The target is a stress-response A/B barrel domain-containing protein from Gammaproteobacteria. Its site is a mostly helical surface, edged by a strand, where acidic and basic side chains lie among hydrophobic ones. The binder is a nanobody, with residues numbered sequentially along each chain rather than by an antibody scheme. All structures and outcomes here are computed, and none has been measured in a laboratory.

Target sequence: MIRHFVFVKFKDSLSDADVAEMVRLFARMADEIDEVAAFEYGPNNSTEGLTKGLEHCFNLTFATVADRDAYLPHPKHEAFKDVFVPTIADVMVFDYEVAE

Starting nanobody: EVQLVESGGGLVQAGGSLRLFCAASGFDGFRRMIAWLRQAPGKRREWVADIIDESQIFYADSVKDRFTISRDNAKNTVSLQMNSLKPEDTAIYFCARPGGSTFSTNPDDDENFDYWGQGTQVTVSS

Folding the sequences together gives this model.
């Protein structure tokens, strides 16, 4: 089982409503791609001051490495990125396998 | 085949409540997102709310805190509880499934949806 984390800083030009819409579109993209087993999103609520400006976390779960590898080039993921990538100022991606 | 059928529409006084239902079939499991949209007379259709599951729910600002979307997976239904209704909530309400290859920043874009119900009328009298 694979956890795929995407930590995002949105550009300052986005309103709170714009950000909420990007979150909704991410959730929709994940819903439309069969290889995605679960989707989760949360804004930062840590008080330690250690986010490096990455205040938004998206988490996808894949049942297998093959599912994650099929997701990355998926046409719906690519179409979503065409809308999403222009809105972000910075991003960190971190993947790991969950032991059973 | 995905099929969506709305029910529960009617006439209600301002400040009242109404509960709409969307009966869904042809979905694979419980992960598929369902949306409510509405169309007032002479207006464009507008997005109201989305649900994937209990943890992923989205509302338009105009209905936030007044409407509650929920899902009953055992009955394959999505509900829209509408409280504190206003005359401007008068519309035909549609349930729809998000789909297609277009990811517009406009939630009202019809190309964001690939299946639609027939609609149910809600009328809020002043």
């Amino acid at each position: 089982m694979i956890r795929h984390f995407v930590f995002v800083k949105f550009k300052d030009s986005l309103s709170d409503a714009d950000v909420a819409e990007m979150v909704r579109l991410f959730a929709r993209m994940a819903d439309e791609i069969d290889e995605v087993a679960a989707f989760e999103y949360g804004p930062n609520n840590s008080t330690e001051g250690l986010t490096k400006g990455l205040e938004h976390c998206f988490n996808l779960t894949f049942a297998t490495v093959a599912d994650r590898d099929a997701y990355l080039p998926h046409p719906k993921h690519e179409a979503f990125k065409d809308v999403f990538v222009p809105t972000i100022a910075d991003v960190m991606v971190f993947d790991y396998e969950v032991a059973e | 085949e995905v099929q969506l059928v709305e029910s529960g529409g009617g006439l209600v006084q301002a400040g009242g409540s109404l509960r709409l239902f969307c009966a869904a079939s042809g979905f694979d499991g419980f992960r598929r997102m369902i949306a409510w949209l509405r169309q007032a007379p002479g207006k464009r259709r507008e997005w109201v709310a989305d649900i994937i599951d209990e943890s992923q729910i989205f509302y338009a600002d105009s209905v936030k805190d007044r409407f509650t979307i929920s899902r009953d997976n055992a009955k394959n239904t999505v509900s829209l509880q509408m409280n504190s209704l206003k005359p401007e909530d008068t519309a035909i309400y549609f349930c729809a499934r998000p789909g297609g290859s277009t990811f517009s920043t406009n939630p009202d874009d019809d190309e964001n949806f690939d299946y639609w119900g027939q609609g149910t009328q809600v009328t809020v009298s002043s």

Each trial alters the template, the best design so far, and is compared with it.

In trial 1, Asn112Glu in CDR3 leaves predicted binding about the same, and the template stands. A salt bridge to target Arg28 replaces a hydrogen bond and packing with that residue. The pose also shifts, with gains and losses elsewhere that may offset one another.

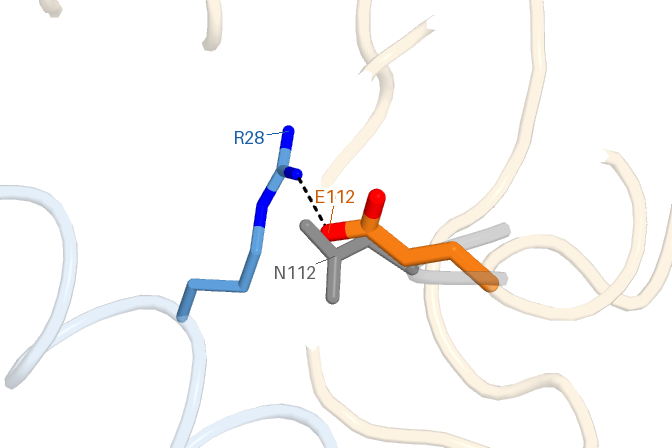
Asn112Glu beside target Arg28, with the old binder laid onto the new pose, the old side chain gray, the new one orange and the target blue. Dashes in these pictures mark polar contacts in a single prediction; the text counts only contacts that most of the models share.

Trial 2, Phe58Leu + Gly100Ala, is predicted to impair binding. In CDR2, Phe58 lies against target Val23, Arg24 and Ala27, whereas leucine reaches only Arg24. Ala100 in CDR3 gains a backbone hydrogen bond to target Lys76, which may not make up for losing the ring's broad surface.

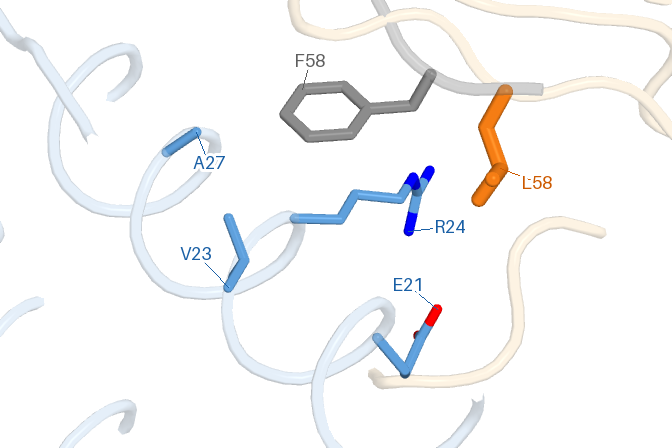
Phe58Leu with target Glu21, Val23, Arg24 and Ala27.

Arg31Tyr + Ser101Trp, trial 3, is favored by the calculation and becomes the template. CDR1 position 31 only grazes target Asp31 with either side chain. In CDR3, Trp101 rests against target Pro75 and Lys76, where serine offered little contact, although CDR2 loses some packing. Neither change can be credited separately.

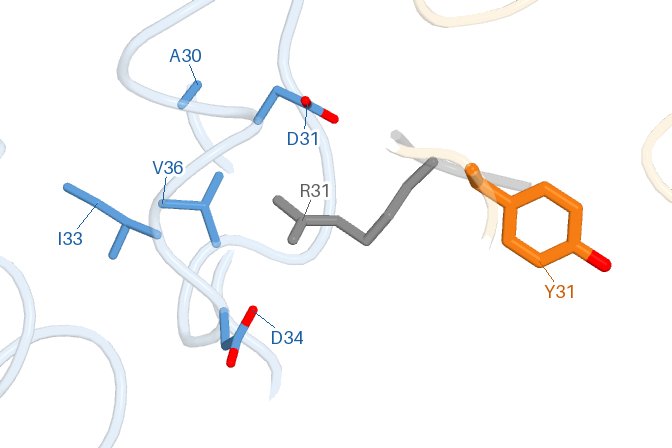
Arg31Tyr near target Ala30, Asp31, Ile33, Asp34 and Val36.

Trial 4 combines Gly100Arg + Pro107Asp in CDR3 and is computed to be strongly unfavorable. In the template, the Gly100 backbone bonds to target Lys76 and Pro107 meets target Glu21. The variant has no reliable pose, so repulsion is only an inference, but each change puts a charge near one of the same sign.

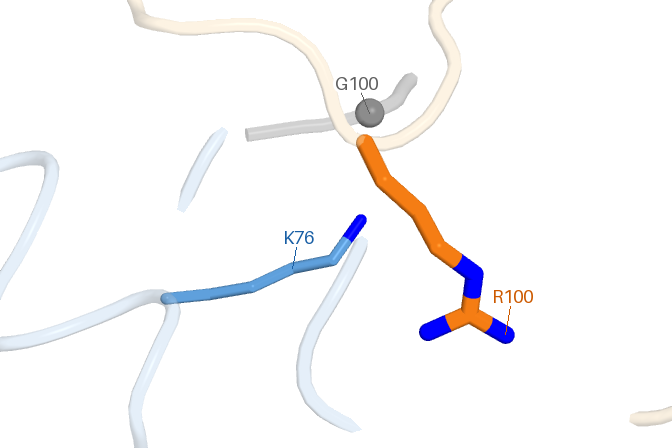
Gly100Arg beside target Lys76, with the variant laid onto the template's pose.

In trial 5, Ile52Pro + Ser104Thr is predicted to impair binding greatly. Ile52 in CDR2 covers target Ala27 and Asp31, while proline scarcely reaches Asp31 and may also strain the loop. CDR3 position 104 stays peripheral, which makes proline the likelier cause, despite some packing gained elsewhere.

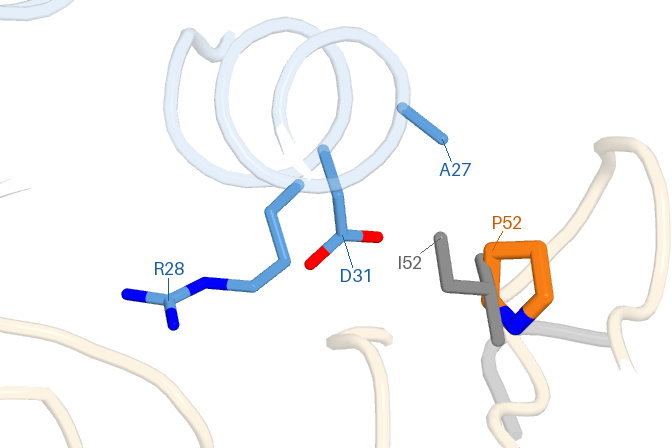
Ile52Pro with target Ala27, Arg28 and Asp31.

Tyr31Val + Gly99Asp is strongly disfavored in trial 6. Val31 has no consistent target contact. The Gly99 backbone in CDR3 bonds to target Arg28 and Glu32, but aspartate keeps only the Arg28 bond, and hydrogen bonds from binder Met33, Gly100 and Asn112 disappear. A carboxylate close to Glu32 plausibly unsettles the loop.

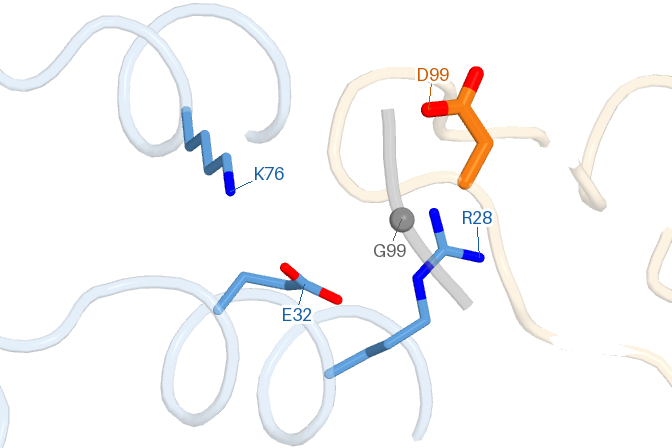
Gly99Asp among target Arg28, Glu32 and Lys76.

Trial 7, Ile52Lys + Trp101Ser, is predicted to improve binding, and both changes are carried forward. Lys52 keeps isoleucine's packing against target Asp31 and adds a salt bridge, while binder Met33 takes over the contact with target Ala27. Restoring Ser101 gives up the packing against target Pro75 and Lys76. The result suggests that complementing Asp31 matters more than the tryptophan's contacts.

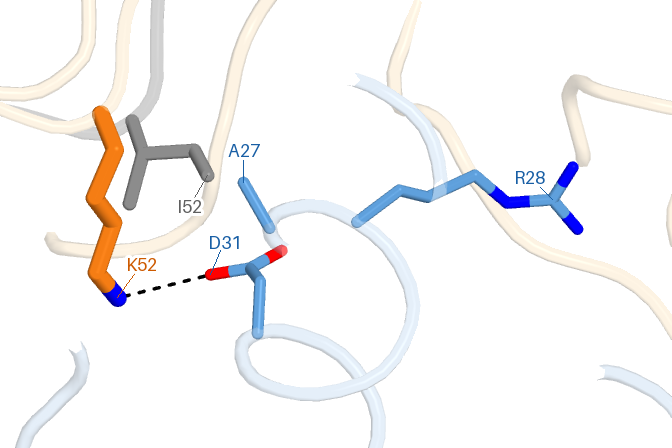
Ile52Lys with target Ala27, Arg28 and Asp31.

With Arg32Lys + Gly100Ser, trial 8 is computed to be unfavorable. Arg32 in CDR1 lies along target Asp31 and Glu32 and pairs with the Asp31 carboxylate. Lysine bonds to the Asp31 backbone and pairs with target Asp34 instead. Ser100 gains a backbone bond to target Lys76, but CDR3 loses contacts with target Arg28, so either change could contribute.

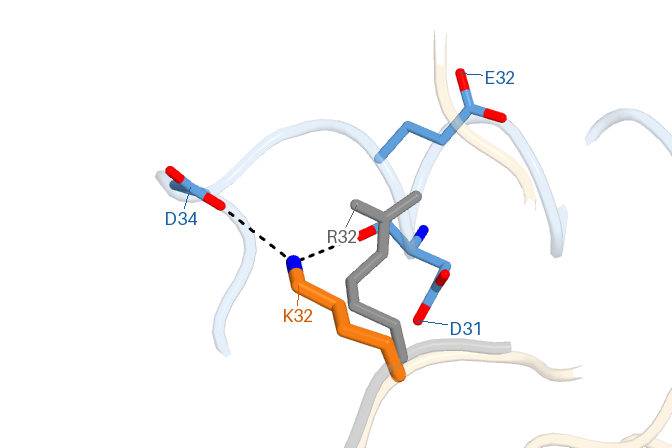
Arg32Lys with target Asp31, Glu32 and Asp34.

Phe58Tyr alone, in trial 9, is disfavored by the calculation. The ring still meets target Arg24 and Ala27 but leaves Val23, and the backbones of binder Gly99 and Thr102 lose their bonds to target Arg28. The added hydroxyl may be hard to accommodate without shifting the binder.

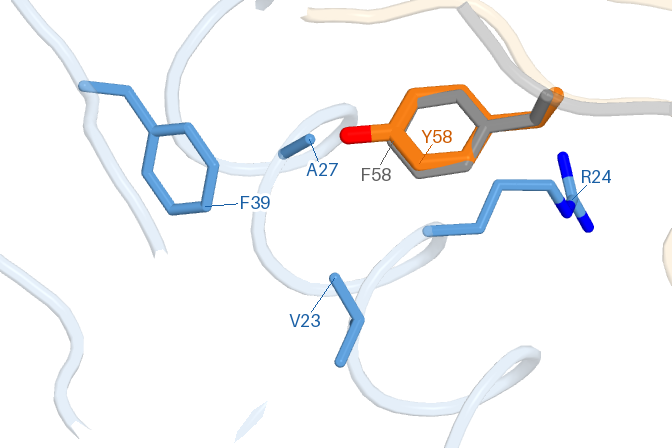
Phe58Tyr with target Val23, Arg24, Ala27 and Phe39.

In trial 10, Tyr31Phe + Arg32Ser is predicted to impair binding severely. Position 31 remains at the margin, while serine is too short to reproduce arginine's packing and has no charge to pair with target Asp31. That loss is the likely cause, though CDR3 contacts with target Glu21 and Met22 also lapse.

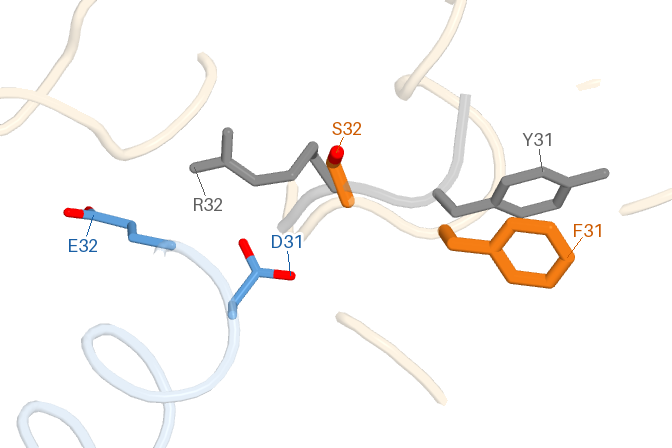
Tyr31Phe + Arg32Ser beside target Asp31 and Glu32.

Thr105Leu in CDR3, trial 11, is computed to be favorable and enters the template. Threonine touches target Met22, whereas leucine extends across Glu21, Arg24, Leu25 and Arg28. Its larger hydrophobic side chain probably suits Leu25 and the aliphatic stems of the charged residues. Binder Asp50 gains a salt bridge to Arg28 and Phe103 reaches Leu25, although the backbone bonds from Gly99 and Thr102 are lost.

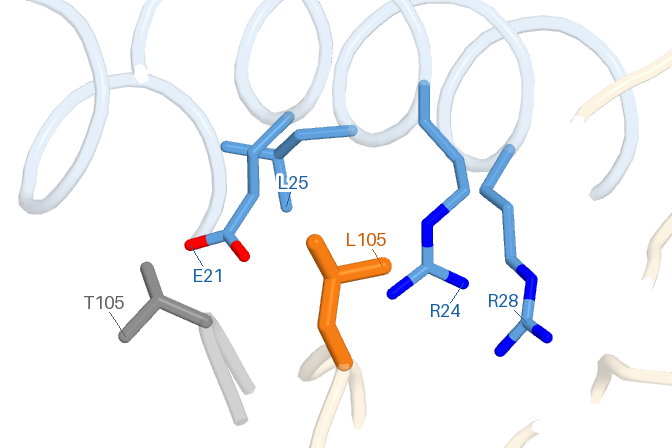
Thr105Leu with target Glu21, Arg24, Leu25 and Arg28, the old binder laid onto the new pose.

Trial 12, Asp50Tyr + Phe113Leu, is heavily disfavored. In the template, Asp50 in CDR2 forms salt bridges with target Arg24 and Arg28, while Phe113 in CDR3 only brushes Arg28. The variant cannot be placed with confidence, but replacing the arginines' acidic partner with a bulky neutral ring is a plausible cause.

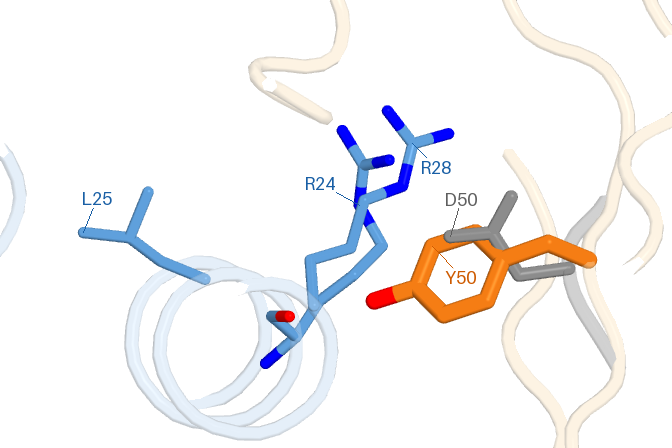
Asp50Tyr with target Arg24, Leu25 and Arg28, the variant laid onto the template's pose.

For Arg32Lys + Gly99Ala in trial 13, the predicted impairment is large. Lysine again moves the salt bridge from target Asp31 to Asp34. Position 99 makes little contact before or after, so any cost of alanine is not evident from the contacts and may reflect a loop that needs glycine's flexibility.

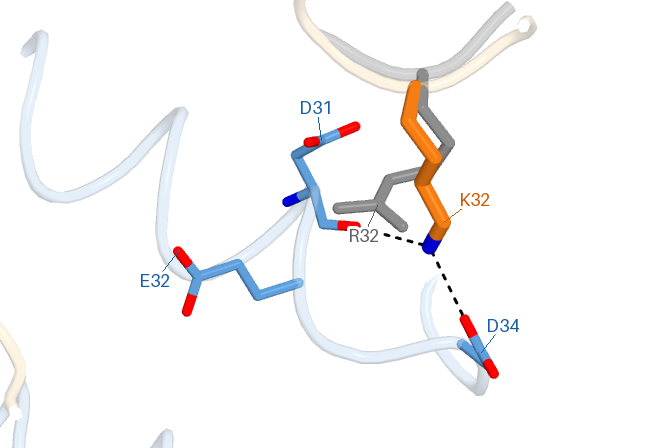
Arg32Lys near target Asp31, Glu32 and Asp34.

Gln56Leu + Leu105Thr, trial 14, is computed to be very unfavorable. Leu56 in CDR2 still touches target Phe39 but cannot make glutamine's hydrogen bond to its backbone. Thr105 meets target Val83 in place of the patch around Leu25, and binder Asp50 loses its bridge to target Arg28. This agrees with trial 11, although both changes may contribute.

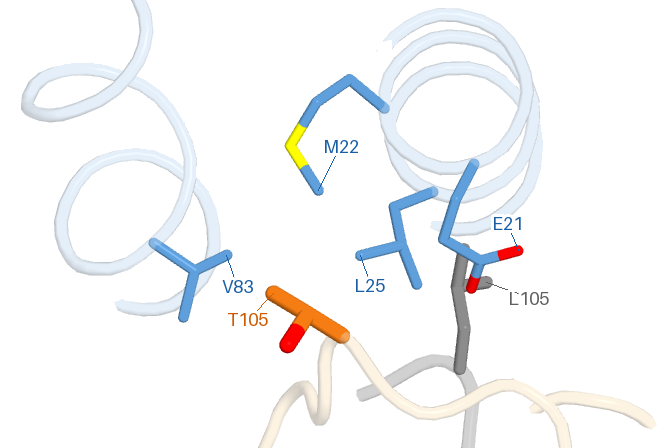
Leu105Thr with target Glu21, Met22, Leu25 and Val83, the old binder laid onto the new pose.

In trial 15, Arg32Glu + Pro98Arg is strongly disfavored by the calculation. Arg32 had paired with target Asp31, and Pro98 in CDR3 had rested against target Arg28. No dependable pose emerges, but both changes would be expected to bring like charges together.

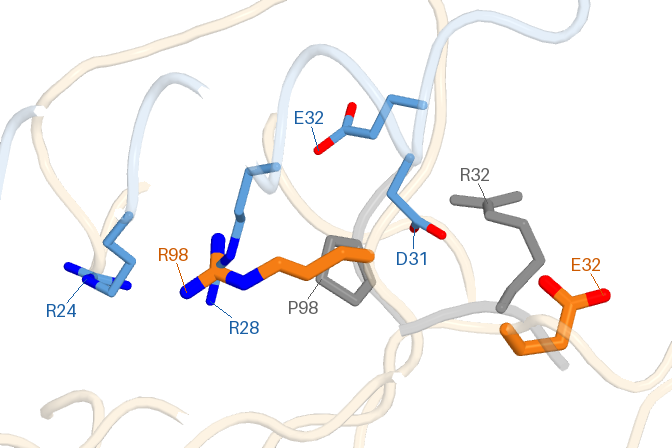
Arg32Glu + Pro98Arg with target Arg24, Arg28, Asp31 and Glu32, the variant laid onto the template's pose.

Gln56Ile, trial 16, is computed to be roughly neutral and is not adopted. Isoleucine keeps the packing against target Phe39 without the hydrogen bond, and binder Lys52 loses its packing against target Asp31. The hydrogen bond thus seems dispensable, which points toward position 105 as the main cost in trial 14.

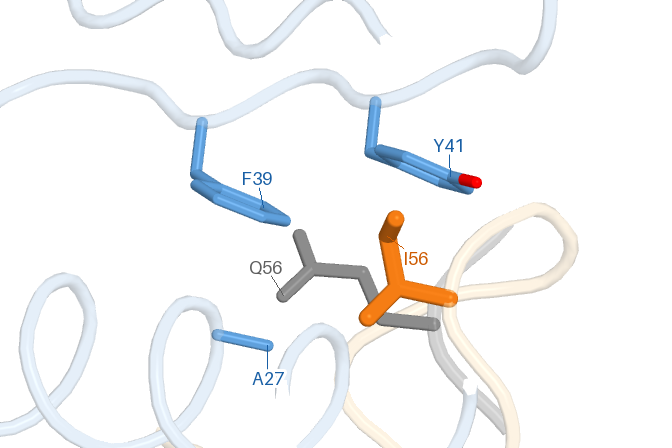
Gln56Ile with target Ala27, Phe39 and Tyr41.

The best design overall is that of trial 11, which differs from the start by Arg31Tyr + Ile52Lys + Thr105Leu. It is predicted to bind far better than the start, with a confidently modelled interface.

Final nanobody: EVQLVESGGGLVQAGGSLRLFCAASGFDGFYRMIAWLRQAPGKRREWVADIKDESQIFYADSVKDRFTISRDNAKNTVSLQMNSLKPEDTAIYFCARPGGSTFSLNPDDDENFDYWGQGTQVTVSS

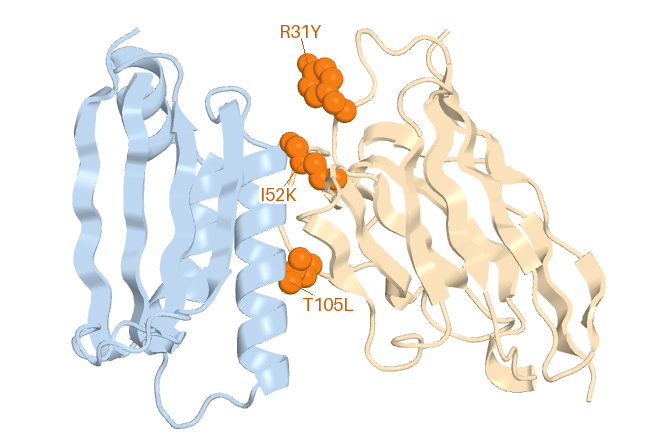
The final complex, with the target pale blue, the binder pale orange and the side chains of Tyr31, Lys52 and Leu105 as orange spheres.

The predictions favor a binder that matches the charges along the target's helix. Target Asp31 calls for basic partners at binder positions 32 and 52, with arginine apparently preferred at 32 and lysine serving at 52. Target Arg24 and Arg28 call for an acid at binder position 50. Hydrophobic packing surrounds these pairs: leucine at 105 against target Leu25, phenylalanine rather than tyrosine or, probably, leucine at 58, and binder Met33, Trp47 and Phe103, whose roles rest on modelled contacts alone. Binder position 56 tolerates isoleucine, and position 101 need not be large.

The calculations argue against removing the charged partners, placing like charges opposite one another, or putting proline at 52. Every variant replacing Gly99 or Gly100 is also disfavored, always alongside a second change, so keeping both glycines is the cautious choice.